# Fitting a minibinder to a resolvase domain

How can a small protein grip a surface where charged side chains crowd around a few greasy ones? Burying a polar group costs it its water, and the binder must offer something in return. That is the problem posed by the helices and strands of this site on the N-terminal domain of a resolvase from Anaerobium acetethylicum. All structures and binding outcomes here come from a model, and none is measured.

Target: MEEHVRICIYVRSNDRSSKLDTRLEELLEFAKQHSLKVTKCIVEIDEAGDISREGIKQLLRGLCDGEYEMILITSIDTITKCGKEIHSFLETVERYGKSLYSVGDGKKLTINSYSIS

Starting binder, 67 residues: NRLPESSEELIRELEERGAEEGARELREVLEELEHAPPSEYHRLVARAVRIALKYGINFILPNFPPQ

Folding the sequences together gives this model.
Amino acid sequence: MEEHVRICIYVRSNDRSSKLDTRLEELLEFAKQHSLKVTKCIVEIDEAGDISREGIKQLLRGLCDGEYEMILITSIDTITKCGKEIHSFLETVERYGKSLYSVGDGKKLTINSYSIS
Amino acid sequence: NRLPESSEELIRELEERGAEEGARELREVLEELEHAPPSEYHRLVARAVRIALKYGINFILPNFPPQ
Repeated sequence: MEEHVRICIYVRSNDRSSKLDTRLEELLEFAKQHSLKVTKCIVEIDEAGDISREGIKQLLRGLCDGEYEMILITSIDTITKCGKEIHSFLETVERYGKSLYSVGDGKKLTINSYSIS
Repeated sequence: NRLPESSEELIRELEERGAEEGARELREVLEELEHAPPSEYHRLVARAVRIALKYGINFILPNFPPQ
């Protein structure tokens, strides 16, 4: 009998006028429909999108510590738009032996399945 | 290093920013959450998130109830 996959939901927006609560609800509904166990949610408003921001640090810390085994996001742009940073982030997730799922892409994101140019 | 990680920290942050109506709304949601069945936790948490985001406060919500 398999246990449910433990996840952290991460949402970010450029400003507080966004519909972050709606995006969070959509991710929570996705998790419910797919029997994913939500153990943490990280919610940020951050205009710069700097990969070293506090929310990303905490996201990766919890992943490394085994609080959850998968990160759930709407799209990789939530993490960063910079291609070098995307590659580095994916490498880190894979180095930890964990996974990252994008609801907007409908798939897990991996270095092998993600083209960086 | 300073994301609020509890409802009390979040309410205090709202009060310090002068967001008294936001703090009141959040207290009401949290009081409902204390007595809510687990099936309503995600809905009430989403309301709390909406209040905090209206005032621009980043935060972490650990310890979600089991699905």

Each mutant is made from, and compared with, the parent sequence, meaning the best design so far. Substitutions are always in the binder, which begins without a reliably modelled position on the target.

## The binder's third helix and strand

Would Arg50Asn + Asn58His + Ile60Val hurt the binder's grip? Yes, it is predicted to weaken binding. The substitutions remove a helix charge, add a loop ring and shorten a strand side chain. Neither design docks convincingly, so contacts cannot explain the loss.

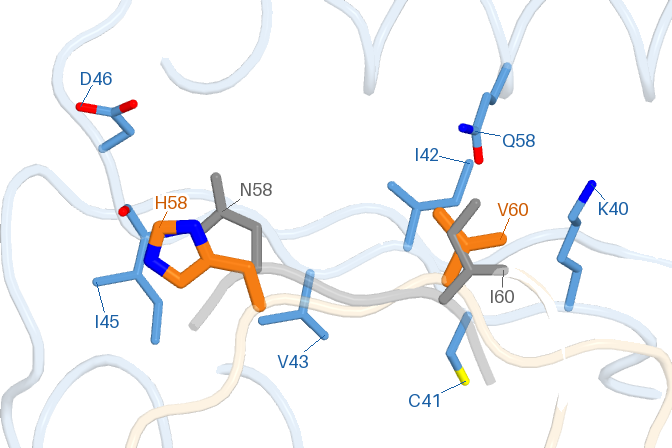
Ile60Val and Asn58His with target Cys41, Val43 and Ile45, showing old side chains in gray, new ones in orange and target residues in blue. Dashes in these pictures mark polar contacts in a single prediction; the description keeps to bonds found in a majority of the models.

Does Ala46Gly + Lys54Thr + Ile60Arg raise, lower or preserve binding? It lowers it, by prediction, and the placement remains uncertain. Glycine and threonine suit helices less well than the residues they replace, which may contribute.

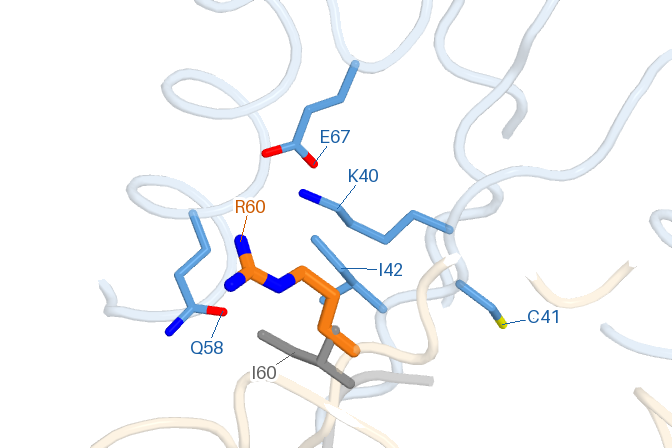
Ile60Arg with target Lys40, Ile42 and Gln58.

Does Asn1Asp + Val49Ile + Leu61Val reduce affinity? No, computed affinity seems steady. A terminal charge and modest hydrophobic swaps in helix and strand still yield no dependable complex, so the parent sequence stays.

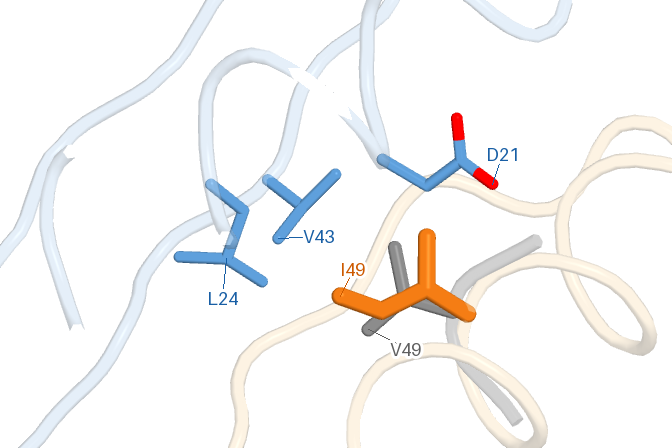
Val49Ile with target Asp21, Leu24 and Val43.

Would Val49Ile + Ile60Val + Leu61Asp loosen the grip? Yes, the model expects weaker binding. Aspartate is a poor strand former, but with no trustworthy contacts that explanation is a guess.

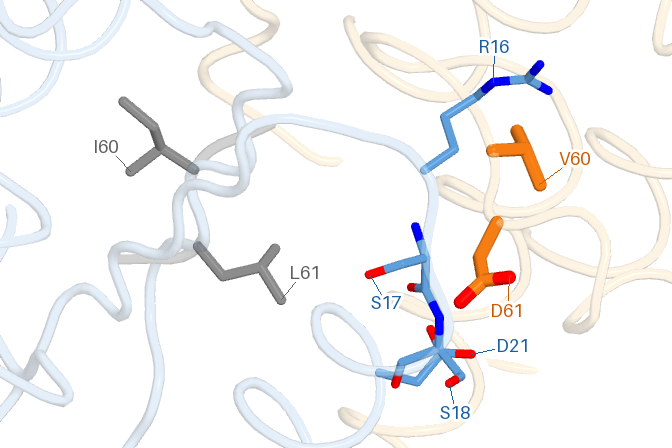
Ile60Val and Leu61Asp with target Arg16, Ser17 and Asp21, the old binder laid onto the new pose.

Is binding raised, lowered or preserved by Asn58Met + Ile60Trp + Gln67Trp? It is predicted to fall. Extra hydrophobic bulk in the strand and loops brings no settled interface to interpret.

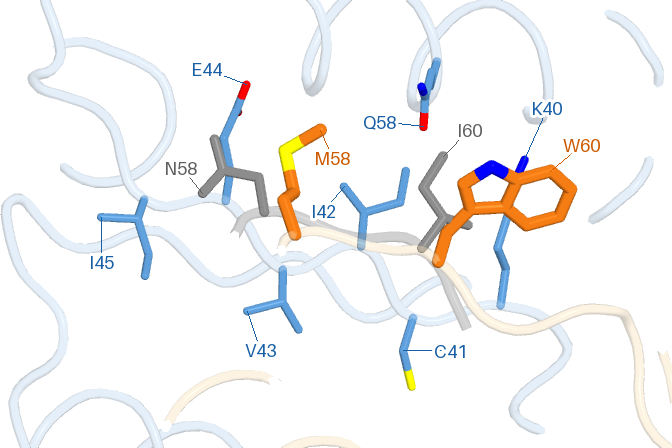
Ile60Trp and Asn58Met with target Ile42, Val43 and Ile45.

## The strand and the binder's tail

Does Leu61Val + Pro62Phe + Phe64Trp reduce affinity? No, predicted affinity rises sharply, and this mutant becomes the parent sequence. A defined complex appears, with the binder's strand lying alongside a target strand. Binder Val61 rests against target Lys40 and Ile42, while Phe62 makes a backbone hydrogen bond with target Cys41. Binder Trp64 bonds likewise with target Thr39 and covers target Leu28 and Val38 through Cys41.

Proline lacks the backbone NH used in strand pairing, so its removal plausibly helps, though no mutant isolates it. Val61 has already appeared, with other partners, without a gain.

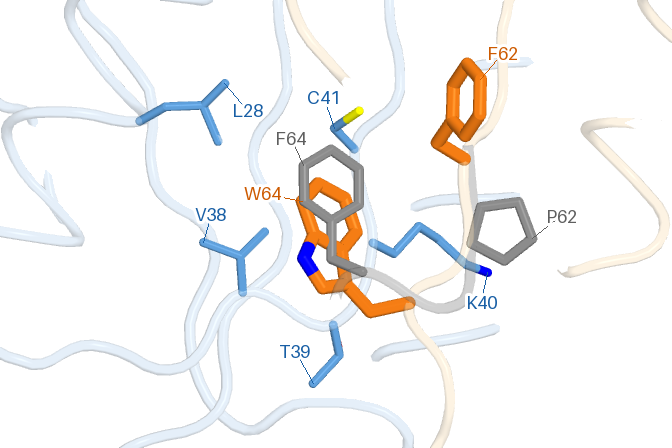
Phe64Trp and Pro62Phe with target Leu28, Thr39 and Cys41.

Would Phe59Ile + Phe62Gln + Trp64Phe hurt the grip? Yes, modelled binding weakens. The backbone bonds at binder positions 62 and 64 survive, but Phe64 misses target Leu28. Binder Ile59 keeps target Glu44 and Glu54 while losing Ile42, Gly55 and Gln58, and binder Asn58 stops packing against target Ile45. Thinner packing may be responsible, but the blame cannot be divided.

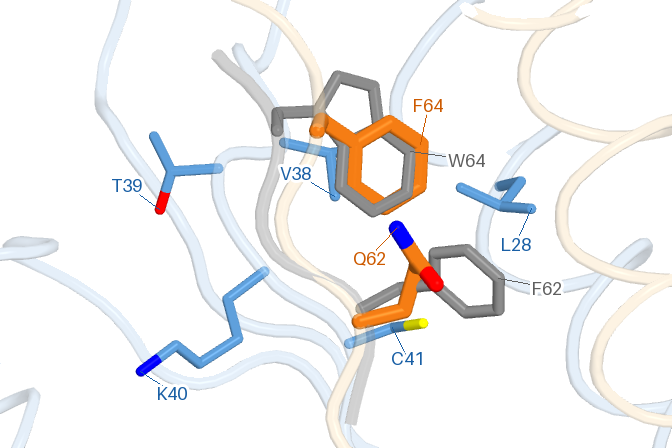
Trp64Phe and Phe62Gln with target Leu28, Val38 and Cys41.

Does Leu53Trp + Ile57Gln + Trp64Ile raise, lower or preserve binding? It roughly preserves it in the model, so the parent sequence stays. Binder Trp53 adds packing against target Arg16 and Ile45, whereas Gln57 loses the backbone bond to that arginine. Binder Ile64 retains only target Val38 and Thr39. The binder's N-terminal region gains contacts as its third helix sheds some, so gains may offset losses.

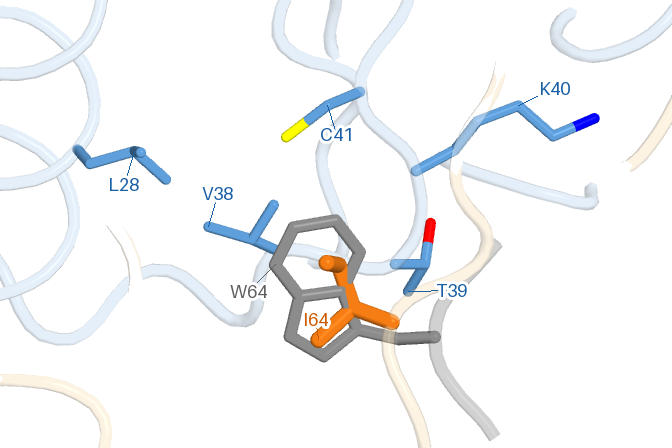
Trp64Ile with target Leu28, Val38 and Thr39.

## The loop between helix and strand

Does Leu53Ser + Gly56Ala + Ile60Thr reduce affinity? Yes, predicted affinity drops, and the binder shifts. Its Ser53 gives up packing on target Leu20 for a hydrogen bond to Asp21, and its Ala56 loses glycine's backbone bond to target Arg16. Binder Thr60 leaves target Val43 for Lys40 and Gln58. The new polar contacts apparently fail to repay the lost packing and pairing.

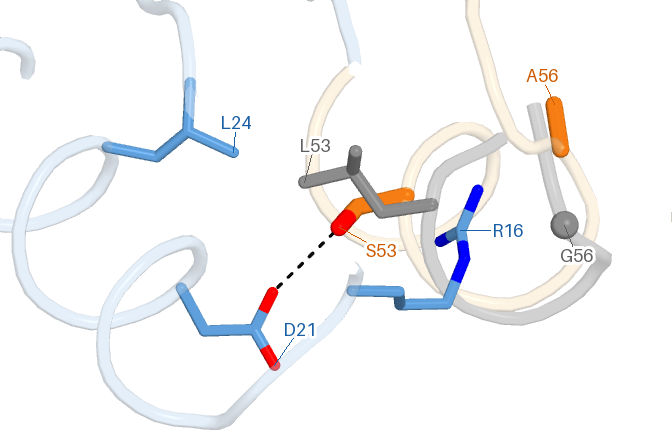
Leu53Ser and Gly56Ala with target Arg16, Asp21 and Leu24, the old binder laid onto the new pose.

Would Asn58Ile + Ile60Leu + Val61Ser weaken the grip? Yes, severely, according to the prediction. Binder Asn58 hydrogen-bonds to target Arg16 and pairs with the backbone of Ile45, whereas Ile58 merely leans on target Val43. Binder Leu60 pairs with target Cys41 instead of Val43, and Ser61 only grazes target Thr39 and Lys40. The strand has slipped out of register, perhaps for want of its polar anchor or its hydrophobic packing.

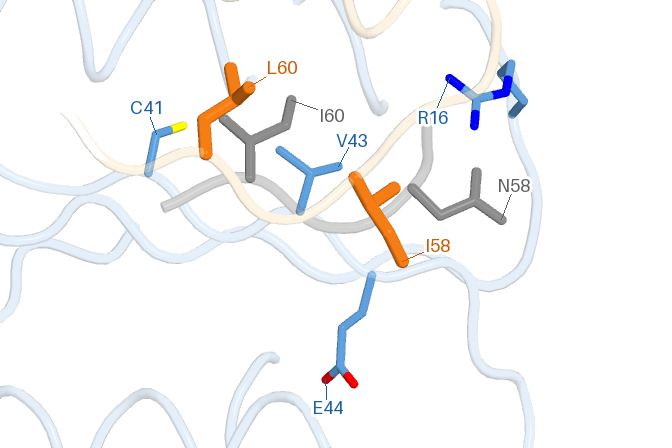
Asn58Ile and Ile60Leu with target Arg16, Cys41 and Val43, the old binder laid onto the new pose.

## Along the strand and the neighboring helix

Is binding raised, lowered or preserved by Val61Met + Phe62Pro + Trp64Phe? It is greatly lowered in the model, and the defined complex disappears. Restoring proline plausibly disrupts pairing with target Cys41, although the substitutions also alter the binder's packing near target Ile42 and Leu28.

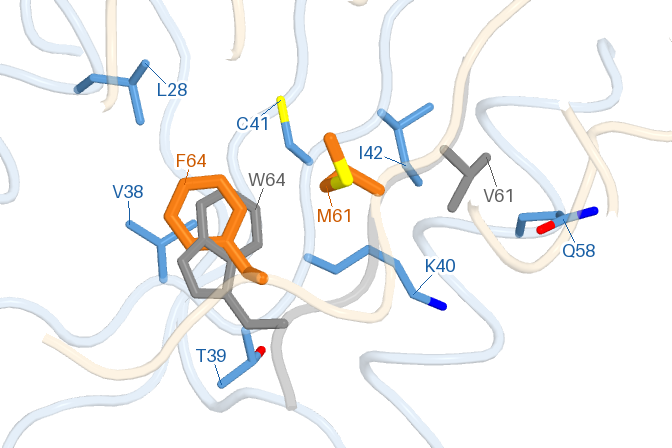
Trp64Phe and Val61Met with target Leu28, Lys40 and Ile42.

Does Val49Met + Ile57Ala + Phe62Gln reduce affinity? Yes, computed affinity falls steeply, with no reliable placement left. Binder Val49 sits against target Leu24 and Val43, where methionine may be too long, and Ile57 offers its backbone to target Arg16. Gln62 has kept its pairing before, so it is unlikely to be the sole cause.

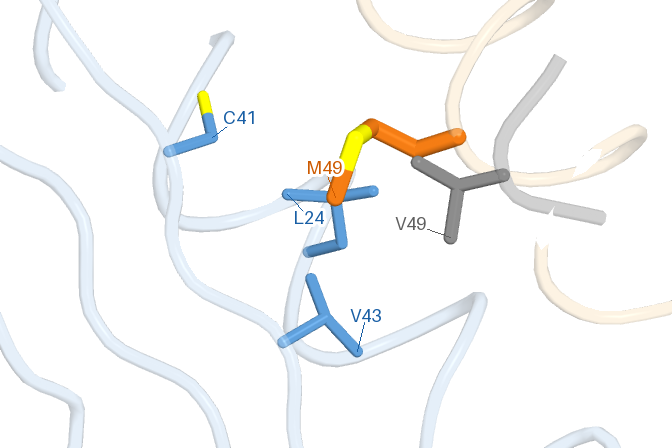
Val49Met with target Leu24, Cys41 and Val43.

Would Asn58Gln + Val61Leu + Phe62Arg hurt the grip? Yes, a large loss is predicted, and docking becomes uncertain. Glutamine's extra length may misplace the amide that meets target Arg16, and leucine favors strands less than valine does. Neither effect can be separated from that of the added charge.

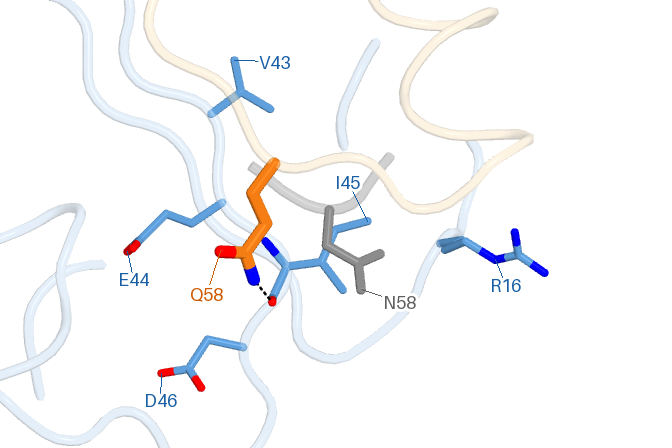
Asn58Gln with target Arg16, Glu44 and Ile45.

Does Ser6Asn + Phe59Leu + Asn63Asp raise, lower or preserve binding? It raises predicted binding greatly, making this the new parent sequence. Where binder Asn63 only brushes target Lys40, Asp63 packs against it and forms a salt bridge, despite the like charge of target Glu67 nearby. Binder His42 gains a hydrogen bond to target Glu29, and Arg43 meets target Glu25, while Gly56 releases target Arg16.

Binder position 6 makes no lasting contact either way. Leu59 keeps only target Glu44 and Glu54, just as Ile59 does, so phenylalanine's wider reach appears dispensable. The salt bridge is a plausible source of the gain, but it is not tested alone.

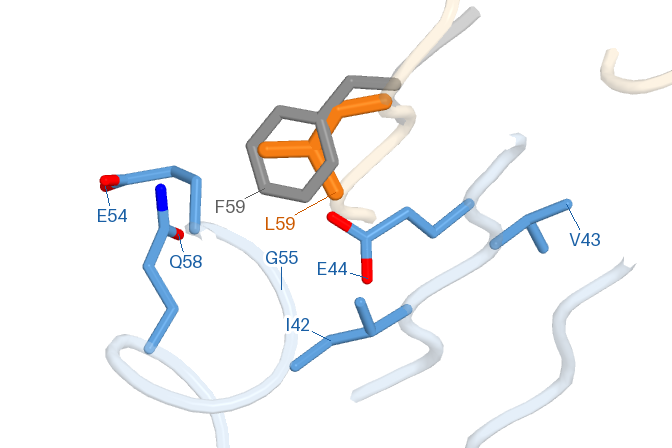
Phe59Leu with target Ile42, Glu44 and Glu54.

Does Leu53Val + Asn58Phe + Phe62His reduce affinity? Yes, expected affinity plunges, and the binder no longer docks convincingly. Its Leu53 reaches target Leu20 and Ile45, which valine may be too short to do. Phenylalanine at 58 cannot supply asparagine's side-chain hydrogen bond to target Arg16, and the part played by His62 is unresolved.

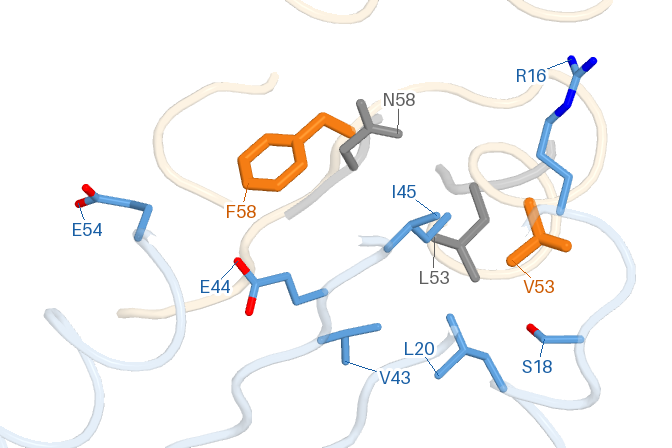
Leu53Val and Asn58Phe with target Arg16, Leu20 and Ile45.

Would Pro38Glu + Arg50His + Phe62Glu hurt the grip? Yes, modelled binding is far weaker, with no dependable complex. In the parent sequence, Pro38 only skims target Lys32, Arg50 lies against target Asp21, and Phe62 pairs with target Cys41. Losing a positive charge and adding negative ones may be costly beside the target's acidic helix.

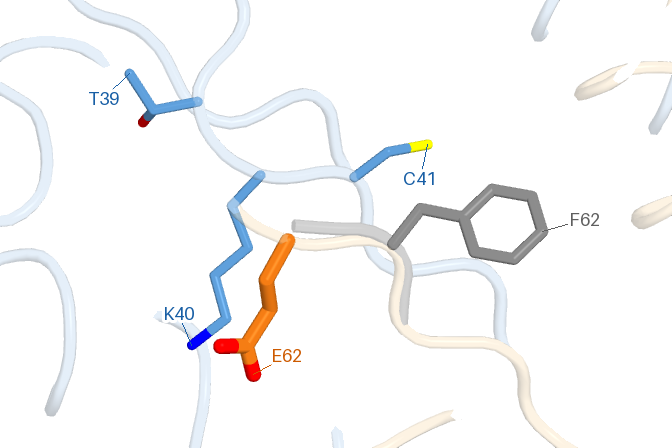
Phe62Glu with target Thr39, Lys40 and Cys41.

## The whole interface

The best design carries Ser6Asn + Phe59Leu + Leu61Val + Pro62Phe + Asn63Asp + Phe64Trp. It has a confidently modelled interface and is predicted to bind far better than the start.

Final binder: NRLPENSEELIRELEERGAEEGARELREVLEELEHAPPSEYHRLVARAVRIALKYGINLIVFDWPPQ

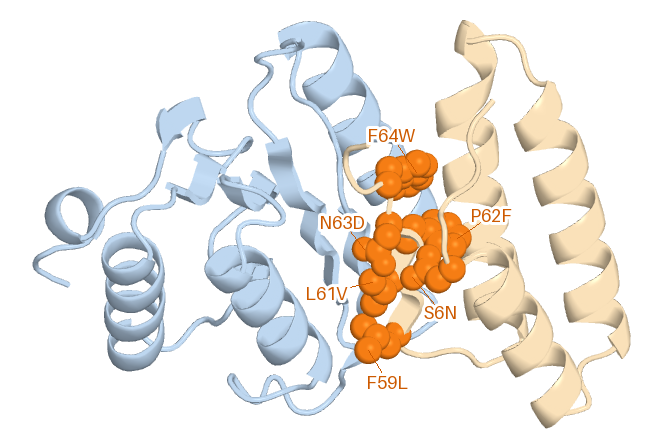
The final complex, with the target pale blue, the binder pale orange and side chains that differ from the start as orange spheres.

The predictions favor a binder that extends the target's sheet, pairing the backbones of its residues 58, 60, 62 and 64 with target Ile45, Val43, Cys41 and Thr39. The preferred side chains are a short amide at 58 for target Arg16, hydrophobic Ile60 and Val61 against target Val43 and Ile42, and an acid at 63 for target Lys40. Phenylalanine is favored at 62 and tryptophan at 64, though Ile64 is tolerated alongside other changes.

On the binder's helix, the models favor hydrophobic Val45, Val49 and Leu53 over target Leu28, Leu24 and Leu20, with His42, Arg43 and Arg50 facing the target's acidic residues. They argue against proline or polar side chains at 62, replacing Asn58 or Ile60, and shrinking Leu53. Because substitutions always come in groups, each single-position preference remains an inference.